# Mutations in a nanobody against the GABPα PNT domain

The target is the PNT domain of human GA-binding protein alpha chain, an ETS-family transcription factor. Its site is a mostly helical surface mixing hydrophobic, polar and charged side chains.

Target sequence: AALEGYRKEQERLGIPYDPIQWSTDQVLHWVVWVMKEFSMTDIDLTTLNISGRELCSLNQEDFFQRVPRGEILWSHLELLRKYV

Starting nanobody (VHH, 123 residues): EVQLLESGGGEVQPGGSLRLSCAASGFTLDIALMSWYRQAPGKQREWVSTISLGGSINYAESVKGRFTISRDNAKNTLYLQMSSLRAEDTAVYYCATGNIPGPSRRPEDYEYWGQGTLVTVKP

A model of the two together, with the target as the first chain:
Amino acid sequence: AALEGYRKEQERLGIPYDPIQWSTDQVLHWVVWVMKEFSMTDIDLTTLNISGRELCSLNQEDFFQRVPRGEILWSHLELLRKYV
Amino acid sequence: EVQLLESGGGEVQPGGSLRLSCAASGFTLDIALMSWYRQAPGKQREWVSTISLGGSINYAESVKGRFTISRDNAKNTLYLQMSSLRAEDTAVYYCATGNIPGPSRRPEDYEYWGQGTLVTVKP
């Protein structure tokens, strides 16, 4: 369900399936999409003003230091990366 | 319900300045891509400026150096500061938002629009 939802957005907007290829704008679009889809608050977008390459270079520990309330984002990112 | 309301338009002499406002409700500007467009009589809607999700700012070449886009997240308001105004800047100015990653010149990519505010630069 979560995977299929964002795949539709990626097809609609021409966003690459593999997050490593995302621009900074595309990373932030994904973050906002997840926030809206899962009714999240308390995410500071400035902490994720990074490229897909930078995003995908973070291990779990580094990601949560950057995004303390980012459990859903991390899980969704791992799902997207697993099924590239 | 998403709503956008422009204000601040009016008549001004060439070389003058105006500040347009776009009050947003139903969403917060800090998680939105926002653009200004303008439309002169008989012309197609023309992209003016965008402030992207990450805070990156882009301008149409015709306004670069004269117009400044900004936002005030506490007031949930987008601004367009216009200076060195010219007759060709006469238009109805619209703010818009859409669920897209970065700036787009295509009006159809923007889902929500204000009703517009008229700027007239007198001869």
């Amino acid at each position: 369900a979560a995977l299929e939802g964002y795949r539709k957005e990626q097809e609609r907007l021409g966003i690459p399936y593999d997050p490593i290829q995302w621009s900074t704008d595309q990373v932030l679009h994904w973050v906002v999409w997840v926030m809206k889809e899962f009714s999240m608050t308390d995410i500071d977008l400035t902490t994720l003003n990074i490229s897909g390459r930078e995003l995908c270079s973070l291990n779990q520990e580094d990601f949560f230091q950057r995004v303390p309330r980012g459990e859903i984002l991390w899980s969704h990112l791992e799902l997207l990366r697993k099924y590239v | 319900e998403v709503q956008l309301l422009e204000s601040g338009g009016g008549e001004v002499q060439p070389g003058g300045s105006l500040r347009l406002s776009c009050a947003a409700s139903g969403f917060t500007l800090d998680i939105a891509l926002m653009s200004w467009y303008r439309q002169a009589p008989g012309k197609q809607r023309e992209w003016v400026s965008t402030i992207s999700l990450g805070g990156s700012i882009n301008y149409a070449e015709s306004v670069k150096g004269r117009f400044t886009i900004s936002r005030d997240n506490a007031k949930n308001t987008l601004y367009l500061q216009m200076s060195s105004l010219r007759a060709e800047d006469t238009a109805v100015y619209y703010c818009a938002t859409g669920n897209i990653p970065g700036p787009s010149r295509r009006p159809e990519d923007y889902e929500y629009w204000g009703q517009g505010t008229l700027v007239t630069v007198k001869p």

Numbering is sequential along each chain and follows no antibody scheme. All structures and outcomes are computed, and none is measured in the laboratory.

Initially, binder I31 (CDR1) rests against target V32 and L45, and binder L53 (CDR2) against target L28, H29 and V32. In CDR3, N99 hydrogen-bonds to target R12 and H29, while P101 contacts target L13, I15, D25, Q26 and H29. Each candidate is built from and compared with the incumbent, the best design so far.

## N99D

N99D probably leaves the binder holding the target less tightly, by prediction. The aspartate keeps the hydrogen bond to target H29 and trades a backbone hydrogen bond to R12 for a salt bridge. It also brings negative charge near target E9, which may offset that attraction. The starting design stays.

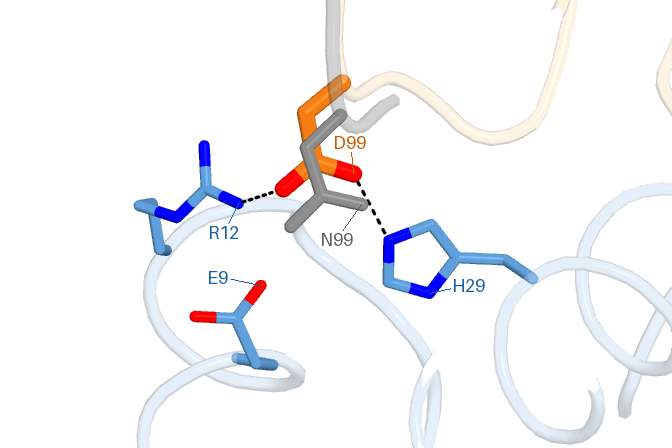
N99D beside target E9, R12 and H29, with the old side chain gray, the new one orange and target residues blue. The close-ups each come from a single predicted structure, whose polar contacts are dashed; the text counts only contacts that most of the models share.

## I31F/G102R

The I31F/G102R variant is predicted to bind far less tightly than the incumbent. It enlarges the CDR1 residue on target V32 and L45 and replaces a CDR3 glycine that grazes target D25. No reliable pose emerges to implicate either mutation, and both are dropped.

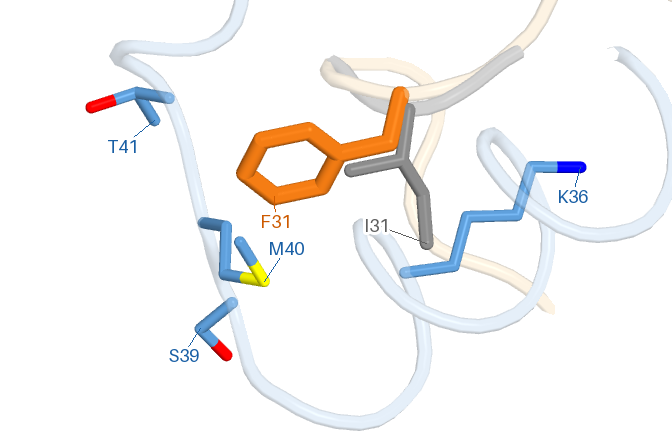
I31F, with the old binder laid onto the new pose, near target K36, S39, M40 and T41.

## L53F/N99D/I100G

With L53F/N99D/I100G, the binder is expected to bind much less strongly. Phenylalanine could crowd target L28, H29 and V32, while glycine could loosen CDR3 where I100 skims target L13 and H29. The pose is too uncertain to confirm either idea, and the incumbent stands.

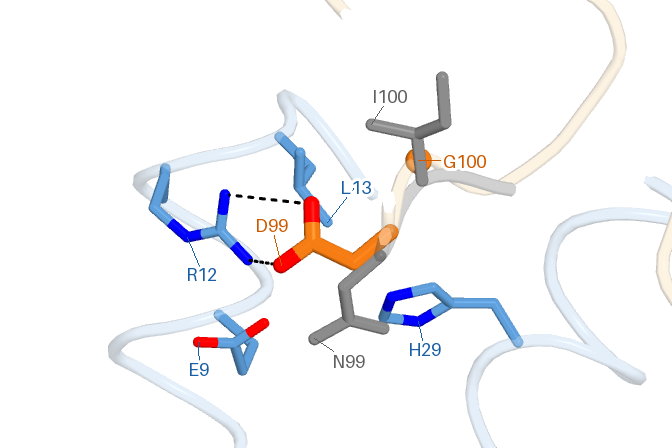
N99D and I100G with target E9, R12, L13 and H29.

## D30S/I100V/G102L

Against the target, D30S/I100V/G102L makes for a far worse predicted binder and is discarded. The original residues make only glancing contact: binder D30 (CDR1) with target L45, and binder I100 and G102 with target L13, H29 and D25. The variant cannot be placed confidently. Both candidates replacing G102 fare badly, so the loop may need glycine's flexibility, although neither isolates it.

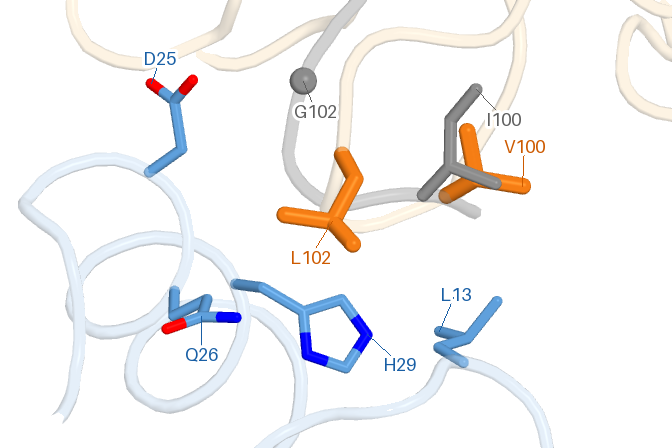
G102L and I100V with target L13, D25, Q26 and H29.

## G54S

In the model, G54S seems favorable to binding. The CDR2 glycine only brushes target L28 and N49, whereas serine sits against T24, forms backbone hydrogen bonds with D25 and N49, and bonds to D25 through its hydroxyl. Binder S52 also gains a hydrogen bond to target D25, while binder P101 loses contact with it. Small hydroxyl donors suit a carboxylate, plausibly explaining the gain. G54S is carried forward.

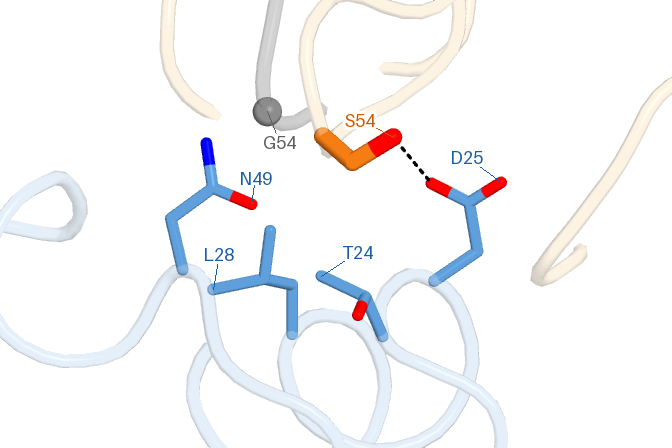
G54S with target T24, D25, L28 and N49.

## D30I/S54G/N99V

Predicted binding after D30I/S54G/N99V is greatly reduced, and the incumbent stays. Besides making peripheral binder position 30 hydrophobic, the mutations remove the side chains that hydrogen-bond to target D25 and H29. Those losses are a reasonable explanation, but no dependable pose supports it.

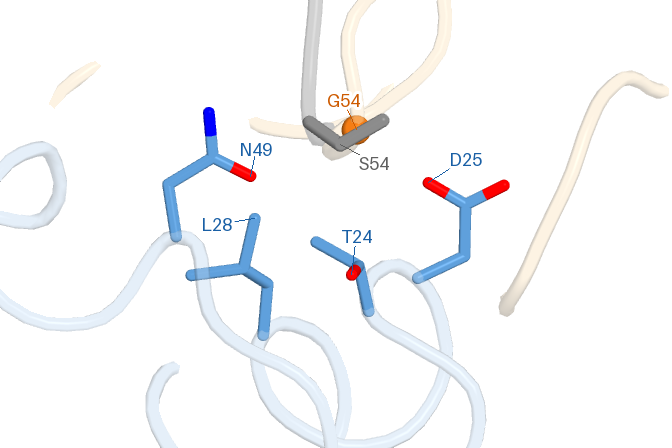
S54G with target T24, D25, L28 and N49.

## N99Y

N99Y probably loosens the binder's hold, according to the prediction. Tyrosine lies against target H29 and V32 and hydrogen-bonds to the backbone of H29 and W33, but gives up R12. Binder L53 gains a backbone bond to target D25, while binder I31 and S54 lose target L45 and N49, respectively. The ring may shift the binder away from useful contacts, and it is not kept.

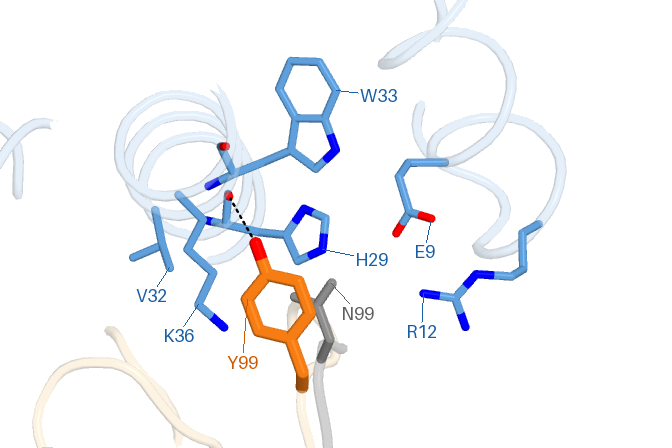
N99Y with target E9, R12, H29, V32, W33 and K36.

## I31V/S54N/I100F

The I31V/S54N/I100F variant is computed to bind far less tightly than the incumbent and is set aside. It shortens the side chain on target V32 and L45, replaces the hydroxyl bonded to D25, and adds bulk beside L13. Without a trustworthy pose, the cause remains unresolved.

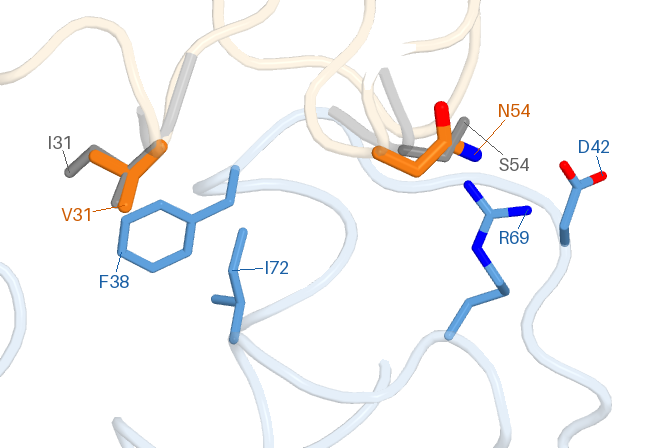
S54N and I31V, with the old binder laid onto the new pose, near target F38, D42, R69 and I72.

## I31Y/N58K/N99D

Given I31Y/N58K/N99D, the binder is expected to bind slightly more strongly, and all three mutations are retained. Binder Y31 keeps target V32 and L45 and also reaches M35, while K58 in CDR2 makes no stable contact. Binder D99 again forms a salt bridge with target R12 near E9, this time preserving the backbone bond. Since N99D alone is unfavorable in the starting design, the tyrosine's broader packing may supply the gain, but no candidate isolates it.

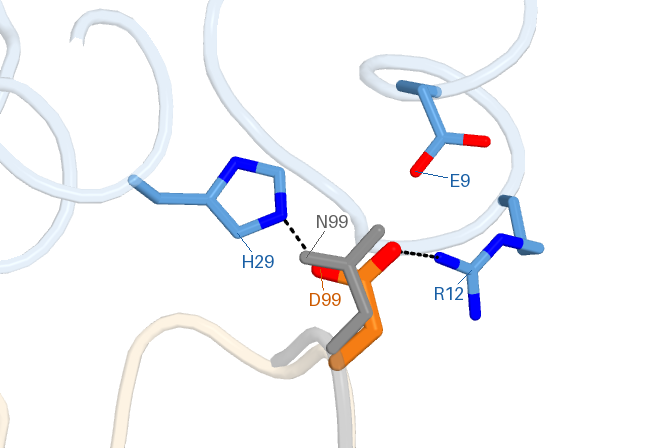
N99D with target E9, R12 and H29.

## A32Y/I100L/R105T

A32Y/I100L/R105T makes for an essentially unchanged predicted binder, so the incumbent remains. In CDR1, Y32 hydrogen-bonds to target K36, where alanine has no lasting contact. In CDR3, L100 grazes only target H29, and position 105 stays off the interface. Binder L53 gains a backbone bond to target D25 but loses H29, and binder P101 loses target Q26, so gains and losses may cancel.

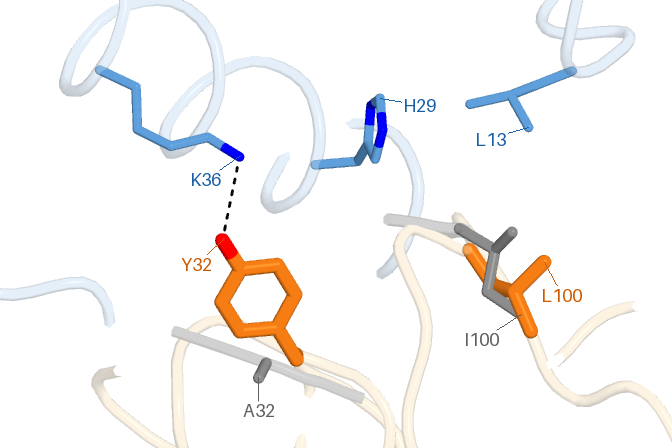
I100L and A32Y with target L13, H29 and K36.

## D99K/I100L

Placed in the incumbent, D99K/I100L appears strongly unfavorable to modelled binding. Lysine forfeits the salt bridge and hydrogen bonds of binder D99 and puts positive charge near target R12 and K36. Binder L100 meets target L13, and binder L29 takes over target V32, M35 and L45 from Y31. Repulsion is the likelier cause, since the preceding candidate tolerates I100L. The pair is dropped.

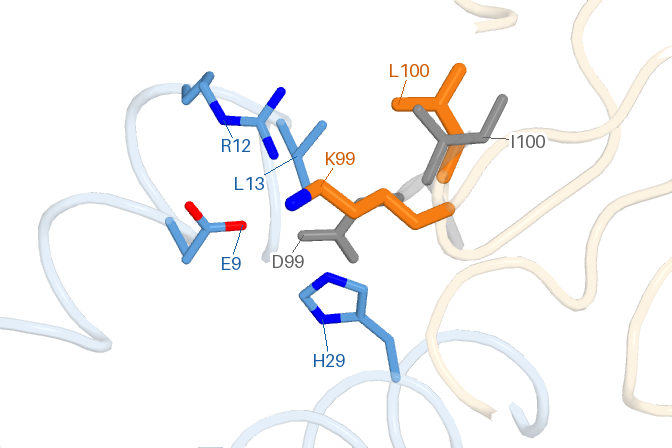
D99K and I100L with target E9, R12, L13 and H29.

## L29V/I100L

Computed binding after L29V/I100L is, tentatively, slightly improved. Binder position 29 (CDR1) has no persistent contact before or after. Binder L100 skims target H29 but no longer L13, and binder L53 loses target H29. These contacts do not explain the gain, but the candidate becomes the incumbent.

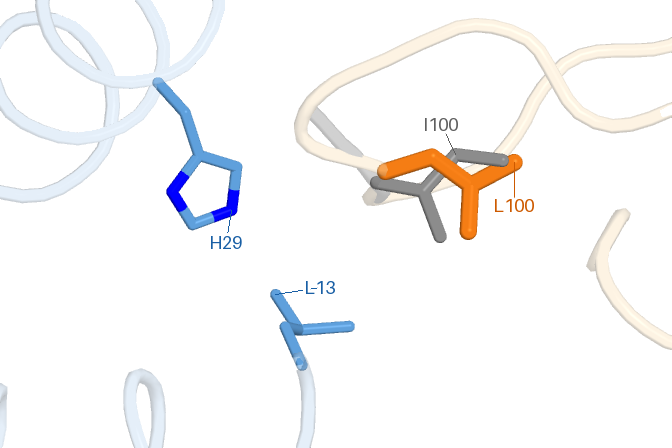
I100L with target L13 and H29.

## A32Y/R105T

A32Y/R105T probably tightens binding, by prediction, and is carried forward. Binder Y32 again adds a hydrogen bond to target K36, while T105, like the arginine it replaces, has no regular target partner. Binder L53 regains target H29, and binder D99 adds a salt bridge to target K36. This design differs from the A32Y/I100L/R105T candidate only by L29V, suggesting that the valine helps indirectly, perhaps by positioning CDR1.

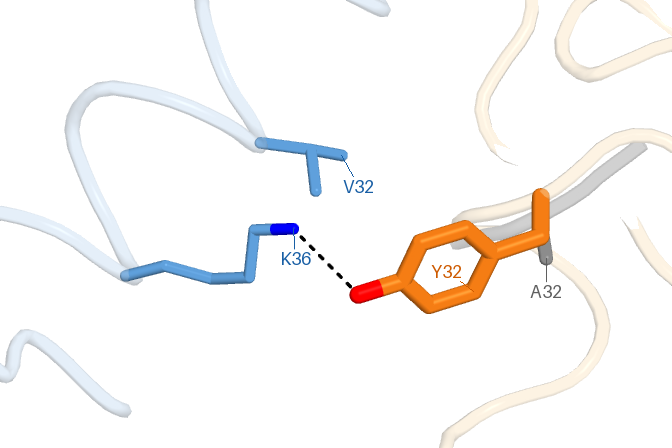
A32Y with target V32 and K36.

## Y31I/S54G/D99N

The Y31I/S54G/D99N variant is predicted to bind far less tightly than the incumbent and is rejected. Of these restored starting residues, I31 holds only target L45, and G54 keeps only the backbone bond to target N49. Binder N99 settles on target H29 and V32 without salt bridges. New packing of binder Y32 against target K36 apparently cannot offset losses across all three loops.

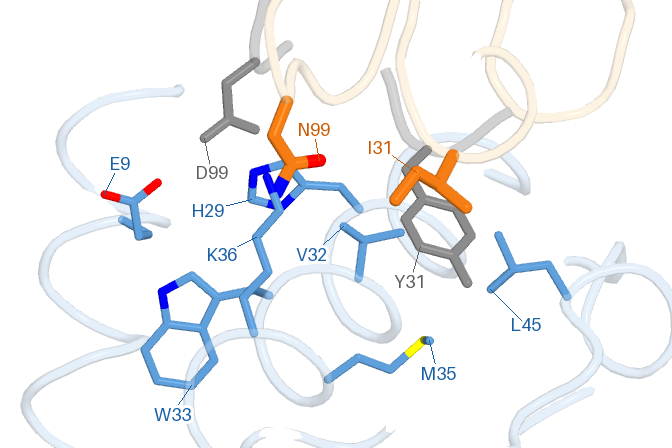
D99N and Y31I with target E9, H29, V32, W33, M35, K36 and L45.

## Final design and the target's preferences

The best design carries L29V/I31Y/A32Y/G54S/N58K/N99D/I100L/R105T. Its predicted binding is far better than that of the start, and its modelled interface is moderately confident.

Final sequence: EVQLLESGGGEVQPGGSLRLSCAASGFTVDYYLMSWYRQAPGKQREWVSTISLSGSIKYAESVKGRFTISRDNAKNTLYLQMSSLRAEDTAVYYCATGDLPGPSTRPEDYEYWGQGTLVTVKP

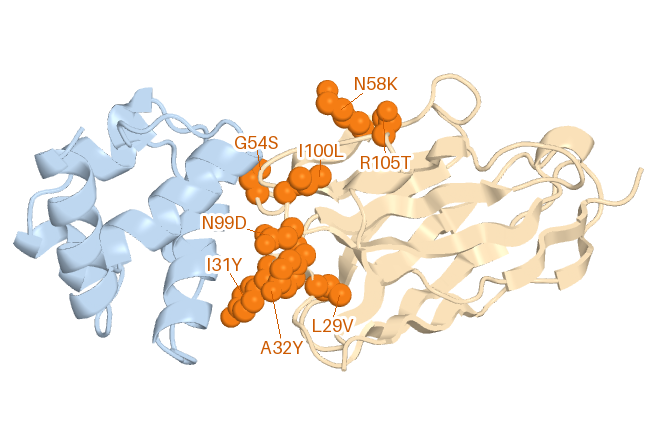
The final complex, with the target pale blue, the binder pale orange and side chains that differ from the start as orange spheres.

The predictions favor small hydroxyl side chains at binder positions 52 and 54 facing target D25, with G54S the only gain from a lone mutation. They favor hydrophobic packing by binder Y31 on target V32, M35 and L45, binder L53 on target L28 and H29, and binder P101 on target L13, I15, Q26 and H29. Binder Y32 suits target K36, and binder D99 suits target R12 and K36, although the aspartate is favored only alongside other mutations.

The predictions disfavor tyrosine and probably positive charge at binder position 99, as well as loss of S54. Bulky replacements for binder G102 also look risky, though that evidence comes only from combined mutations.